# Minibinder variants against a Glycomyces tetratricopeptide repeat protein

The target is a tetratricopeptide repeat protein from Glycomyces: MRYENITDDQIAAFIDSDARPRQIPEETRRLRDAEEMLALKDPLGALQFLAPLLRDHPDHPDVMLVAARAYFKSAQLNRALELTEKMVEANPADFYARLLLGRTLQRMGRAEEARGHLRMVNEIAE

Starting binder: PDLTGLSEEQQKAVMVVRRKDQLRRADKAFLEKQEALRLEMWDLSFRGKPGDPAFKAEEKRILDATQSRIDKYDARAAFIKEEIRINEQ

A model of the two together, with the target as the first chain:
Amino acid sequence: MRYENITDDQIAAFIDSDARPRQIPEETRRLRDAEEMLALKDPLGALQFLAPLLRDHPDHPDVMLVAARAYFKSAQLNRALELTEKMVEANPADFYARLLLGRTLQRMGRAEEARGHLRMVNEIAE
Amino acid sequence: PDLTGLSEEQQKAVMVVRRKDQLRRADKAFLEKQEALRLEMWDLSFRGKPGDPAFKAEEKRILDATQSRIDKYDARAAFIKEEIRINEQ
């Protein structure tokens, strides 16, 4: 996003406003920033934002999901598999975790195992 | 804008452009609000205590607000899409 054509007066009015932008807690900001790095096709950058979250919140479902996506996109398939298996065990109906688990197994050459999980994804989506 | 002086065909064309722009704006507003609610849910998930009645109440408020926004968007989008369809015939 570009802020072209913003005048100094508009910036001053924004700074002087009682309605300041809401502060986002660090954990939420890191998770959003990690998702943005994934959208920019920089999964290793996403993992840098995720590192404190993985240390302090290792069982948090959204942390695990974003980290599994980052490991998958950076071809760290054993790590992606570990997280997605943990997520599916915690919630067997987790559509996104099961989809990622199946795709991870496909990339690892474990096609028969992947087929079972991907078939379940289609049934959950119905 | 005033459509006086335009043919019926021209008026329909202007209305289609307006409705498509309204749909684009509705899509943007919906996505921005859903993102804000998603961030609220993350905020709760990092600081709340699952099982606490206060946590459950705030979780329900956010989920209800999320569904309310979906329902409002669906109704608005359906109306706009029908207006486009009628005026493109």

The structures and binding effects described here, however plausible, are computed rather than measured.

## Helix 1 near the target's Thr28 and His60

Is the W42E mutant a gain or a loss for binding?

Result: A predicted loss, so the starting design remains the current lead. The binder's Trp42 lies against the target's Thr28, Leu31, Arg32, Glu35 and Asp62, and hydrogen bonds to Asp62. The mutant cannot be placed reliably, but glutamate probably sacrifices a broad packing surface while bringing negative charge near acidic residues.

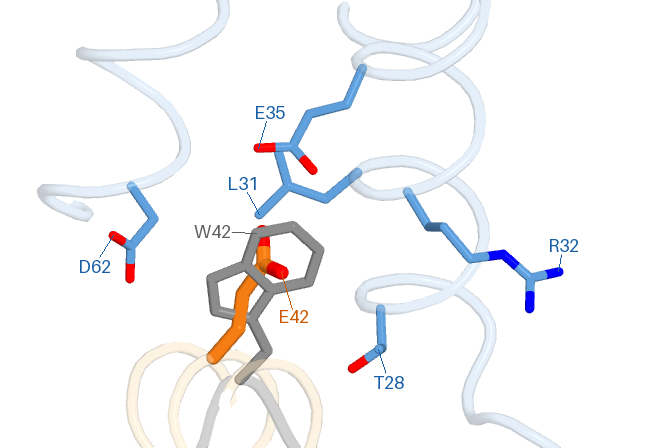
W42E overlaid on the earlier pose, with the old side chain gray, the new one orange, and target Thr28, Leu31, Arg32, Glu35 and Asp62 blue. In every panel, a dashed line is a polar contact in that particular model; the text counts only contacts that most of the models share.

Does F46Y make the binder grip the target better?

Result: No, it is predicted to bind worse. The binder's Phe46 nestles among the target's Glu27, Leu31, Leu53, His57, His60 and Val63. No dependable structure emerges with tyrosine, whose hydroxyl may be hard to accommodate in this partly greasy pocket.

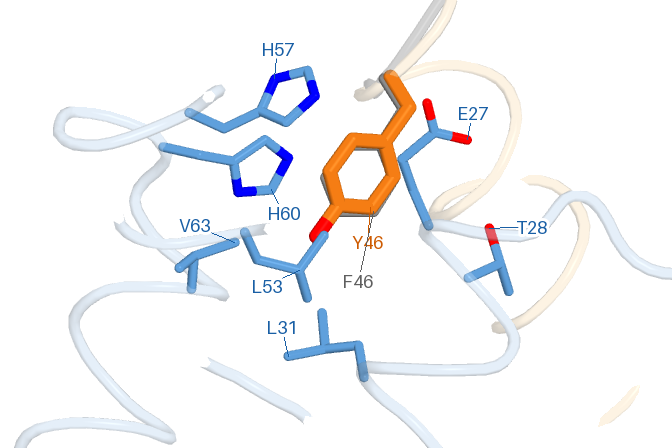
F46Y overlaid on the earlier pose, among target Leu31, Leu53, His57, His60 and Val63.

Is S45L a good idea or a bad one for binding?

Result: A bad idea; modelled binding drops. The binder's Ser45 touches and hydrogen bonds to the target's His60. Leucine's side chain cannot make that bond, which may contribute, though the mutant's placement is uncertain.

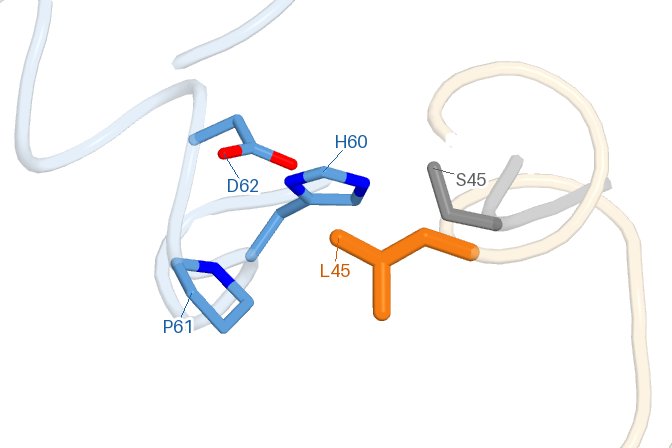
S45L overlaid on the earlier pose, beside target His60, Pro61 and Asp62.

How should the mutant with E35W, D43K and S45H rank against the current lead?

Result: Below it in predicted binding. In the lead, the binder's Glu35 only grazes target Arg32, Asp43 contacts target Pro25 and hydrogen bonds to Thr28, and Ser45 bonds to target His60. Disturbing those bonds could be costly, but the mutant has no trustworthy pose, and no single substitution can be blamed.

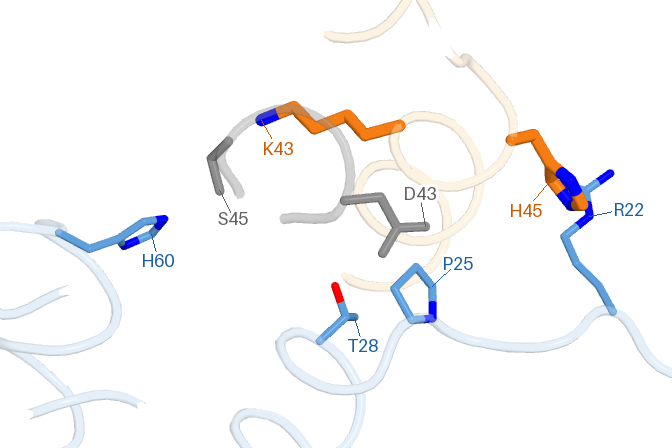
D43K and S45H overlaid on the earlier pose, near target Arg22, Pro25, Thr28 and His60.

## Helix 2 and the target's N-terminal region

Would you call R76F a gain or a loss for binding?

Result: A large predicted gain, and it becomes the current lead. The binder's Arg76 has no lasting contact, whereas Phe76 settles against the target's Ile6, Gln10, Ile11 and Phe14. An aromatic ring plausibly suits this mostly nonpolar patch.

The binder also shifts. Its Arg19 forms a salt bridge with target Asp8, and its Gln22 hydrogen bonds to Asp8 and touches Ile11. In exchange, its Trp42 loses the hydrogen bond to target Asp62, and its Asp43 keeps only a backbone hydrogen bond with target Thr28.

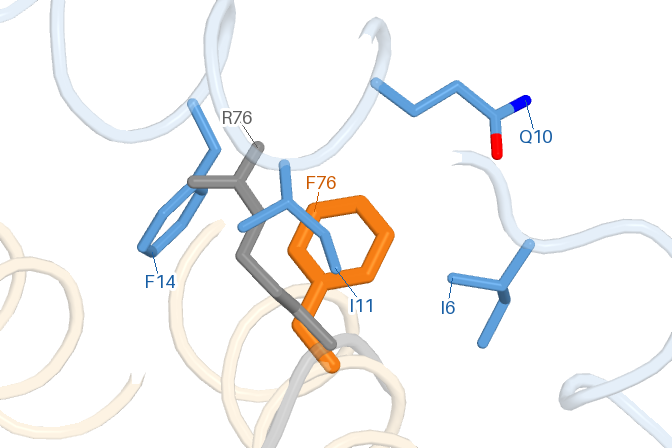
R76F with the old binder overlaid on the new pose, against target Ile6, Gln10, Ile11 and Phe14.

Do A26L, R69T and F79I together improve binding?

Result: Yes, computed binding goes up, and all three join the current lead. On helix 1, Leu26 reaches target Phe14 as well as Ile15, which alanine already touches. On helix 2, Thr69 keeps arginine's contact with target Phe14, while Ile79 retains target Ile6 but gives up Ile11.

Elsewhere, binder Lys33 now rests on target Phe14 and bonds to its backbone, and binder Ala36 meets target Ala19. The binder's Gln22 loses its bond to Asp8, and its Tyr73 leaves Phe14. A closer fit around Phe14 may explain the gain, but the credit cannot be divided.

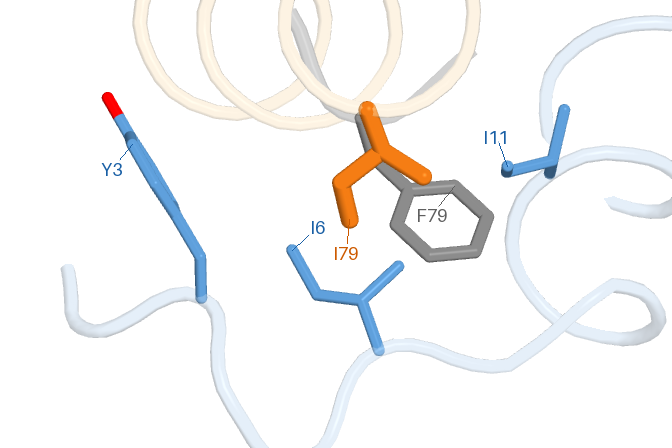
F79I beside target Tyr3, Ile6 and Ile11.

What about I79V: good idea or bad?

Result: Neither, really. Predicted binding holds steady, and the lead keeps Ile79. Both side chains touch the target's Ile6, and valine also meets Tyr3, suggesting that isoleucine's extra carbon matters little.

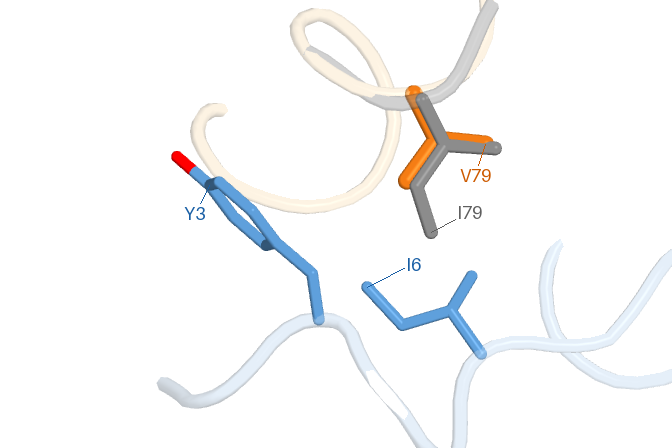
I79V beside target Tyr3 and Ile6.

## Helix 1 along the target's Ile15 to Glu35

Where does the mutant with E35D, R38V and L39V rank against the current lead?

Result: Far below it in modelled binding. Binder position 35 brushes target Arg32 either way. Val38 loses the salt bridge from binder Arg38 to target Glu35, and Val39 touches target Ile24 and Thr28 where Leu39 covers Thr28 and Arg32. The lost charge pair and the shorter side chains may both contribute.

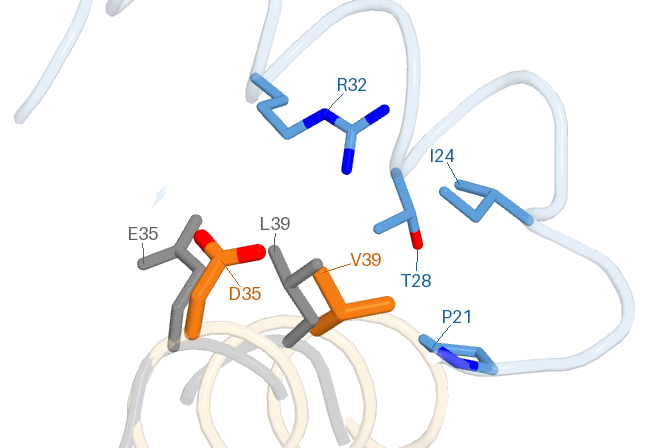
L39V and E35D near target Pro21, Ile24, Thr28 and Arg32.

Is combining A29D, E32D and E35R a gain or a loss?

Result: A large predicted loss. The binder's Ala29 rests on target Ile15, while its Glu32 and Glu35 merely skim target Ala19 and Arg32, respectively. Aspartate at position 29 could press a charge against a nonpolar surface, although with three changes and no reliable structure this remains a guess.

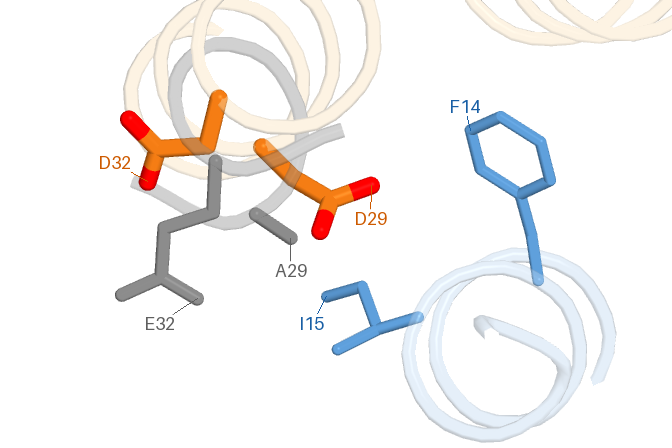
A29D and E32D overlaid on the earlier pose, near target Phe14 and Ile15.

Do R38K, W42S and I79Y make for tighter binding?

Result: No, the mutant is expected to bind worse. Lys38 keeps the positive charge but not the salt bridge to target Glu35. Ser42 touches and hydrogen bonds to target Thr28, abandoning the rest of tryptophan's footprint, while Tyr79 adds target Ile11 to Ile6. Binder Gln22 regains its bond to target Asp8, but binder Phe30 and Phe46 lose target Phe14 and Leu53, respectively. The losses seem to outweigh the additions.

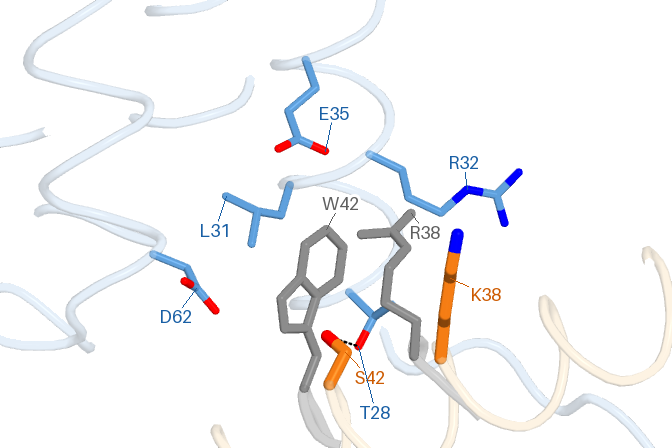
W42S and R38K facing target Thr28, Leu31, Arg32, Glu35 and Asp62.

## Positions facing the target's His60 and Phe14

Is S45H on its own a good idea or a bad one?

Result: A good idea; predicted affinity rises, and His45 enters the current lead. Serine's hydrogen bond to target His60 gives way to packing against His60 and Pro61. Binder Trp42 gains a backbone hydrogen bond with His60, while binder Leu39 leaves target Arg32 and binder Asp43 loses its backbone bond with Thr28. A flat, polar ring may suit this loop. The earlier triple mutant containing S45H evidently says little about the substitution alone in this lead.

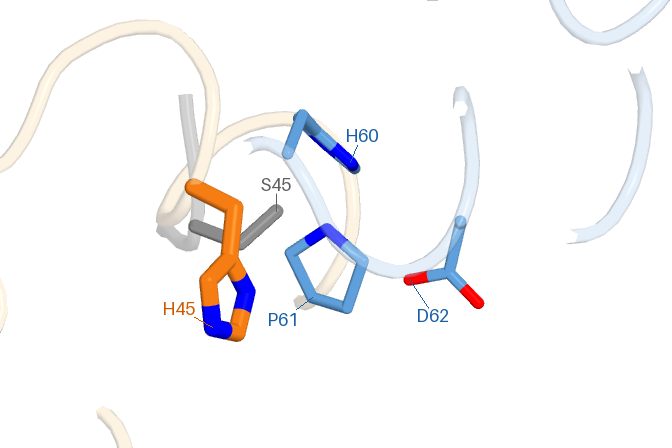
S45H beside target His60, Pro61 and Asp62.

How does F46Y rank against this lead?

Result: Far below it in computed binding. The binder's Phe46 occupies the same pocket as before, now also touching target Thr28, and the tyrosine mutant again cannot be positioned with confidence. A loss in two backgrounds suggests that the pocket lacks room or a bonding partner for the hydroxyl.

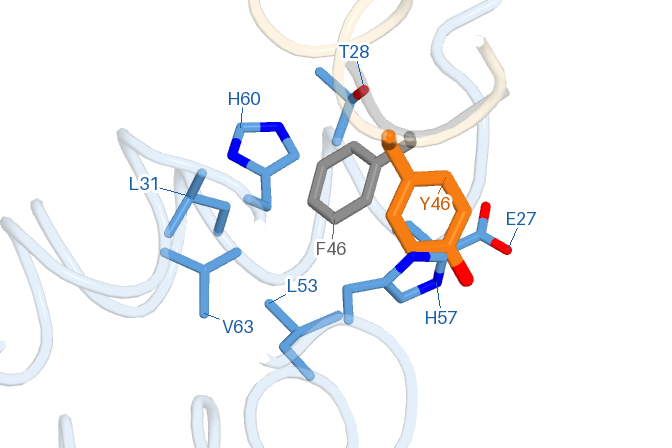
F46Y overlaid on the earlier pose, among target Thr28, Leu31, Leu53, His57, His60 and Val63.

Would L26M be a gain or a loss for binding?

Result: A predicted loss. The binder's Leu26 contacts target Phe14 and Ile15; methionine keeps both and adds Ile11. The contacts do not explain the drop, though ordering a more flexible side chain may carry a cost.

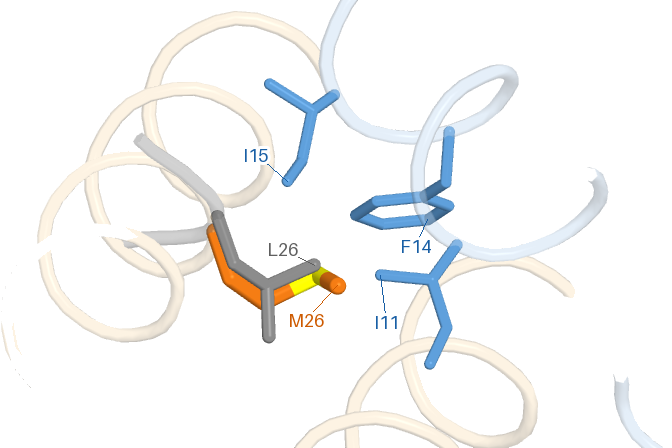
L26M against target Ile11, Phe14 and Ile15.

Does H45I help the binder hold the target?

Result: No, modelled binding is far worse. The binder's His45 lies against target His60 and Pro61, whereas the isoleucine mutant finds no convincing pose. Together with S45L, this suggests that the loop disfavors branched, purely nonpolar side chains here.

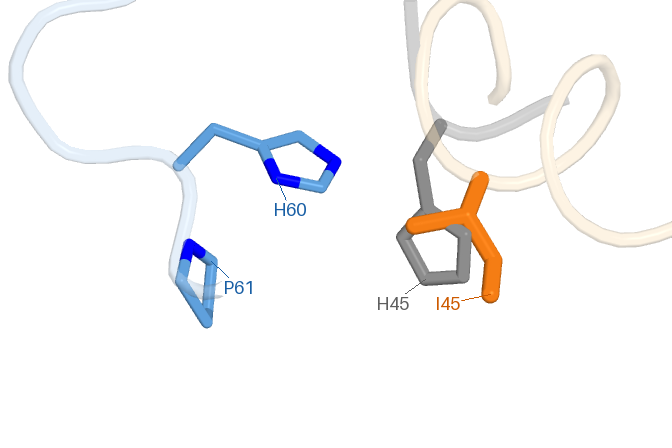
H45I overlaid on the earlier pose, beside target His60 and Pro61.

## Contacts on both helices

E32V, W42F and A75L together: good idea or bad?

Result: A bad idea; expected binding drops. Val32 loses a faint contact with target Ala19, Phe42 keeps tryptophan's partners except target Arg32, and Leu75 loses alanine's contact with target Tyr3. Binder Phe76 and Ile79 also part from target Ile6. New contacts from binder Leu39 to target Arg32 and Ile79 to Thr7, plus a hydrogen bond from binder His45 to target Asp62, apparently fail to compensate. Each substitution's share is unknown.

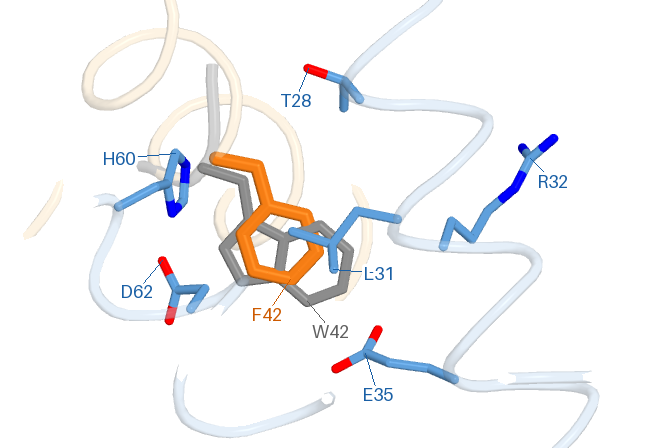
W42F facing target Thr28, Leu31, Arg32, Glu35, His60 and Asp62.

How should I79V rank against the current lead, now that it carries His45?

Result: Level with it in predicted binding, so Ile79 stays. Here isoleucine touches target Tyr3 and Ile6, and valine only Ile6. That reverses the earlier pattern with the same outcome, suggesting that this position's contact with Tyr3 counts for little.

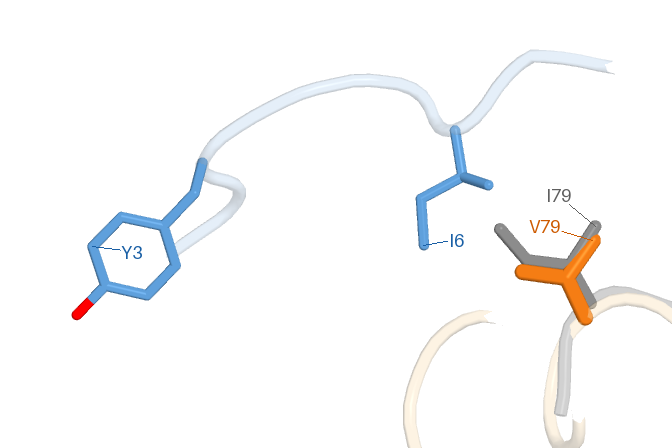
I79V next to target Tyr3 and Ile6.

## The whole interface

The best design carries A26L, S45H, R69T, R76F and F79I, and is predicted to bind far better than the start, with a confidently modelled interface: PDLTGLSEEQQKAVMVVRRKDQLRRLDKAFLEKQEALRLEMWDLHFRGKPGDPAFKAEEKRILDATQSTIDKYDAFAAIIKEEIRINEQ

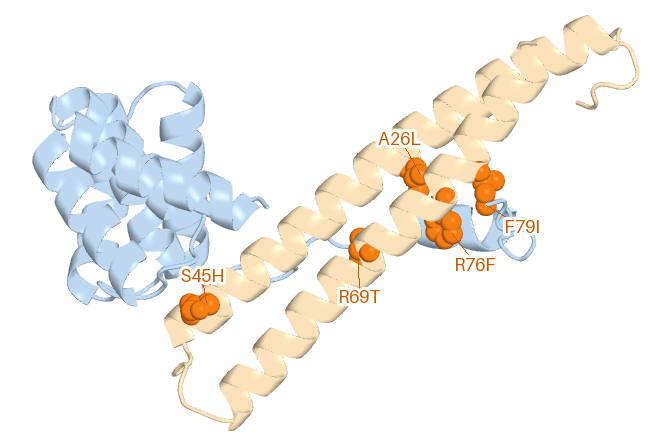
The final complex, with the target pale blue, the binder pale orange and side chains that differ from the start as orange spheres.

What does this target want from a binder?

The predictions favor covering two patches. At the target's Ile6, Ile11, Phe14 and Ile15, they favor nonpolar binder residues: above all Phe76, then leucine over methionine at 26, with isoleucine or valine equally acceptable at 79. Around the target's Leu31 and His60, they favor the binder's broad Trp42, hydroxyl-free Phe46 and polar His45 ring.

They disfavor glutamate at binder position 42, tyrosine at 46, and leucine or isoleucine at 45. Combined substitutions suggest, less firmly, avoiding smaller residues at 39 and 42, keeping alanine at 29 and 75, and preserving Arg38's salt bridge to the target's Glu35.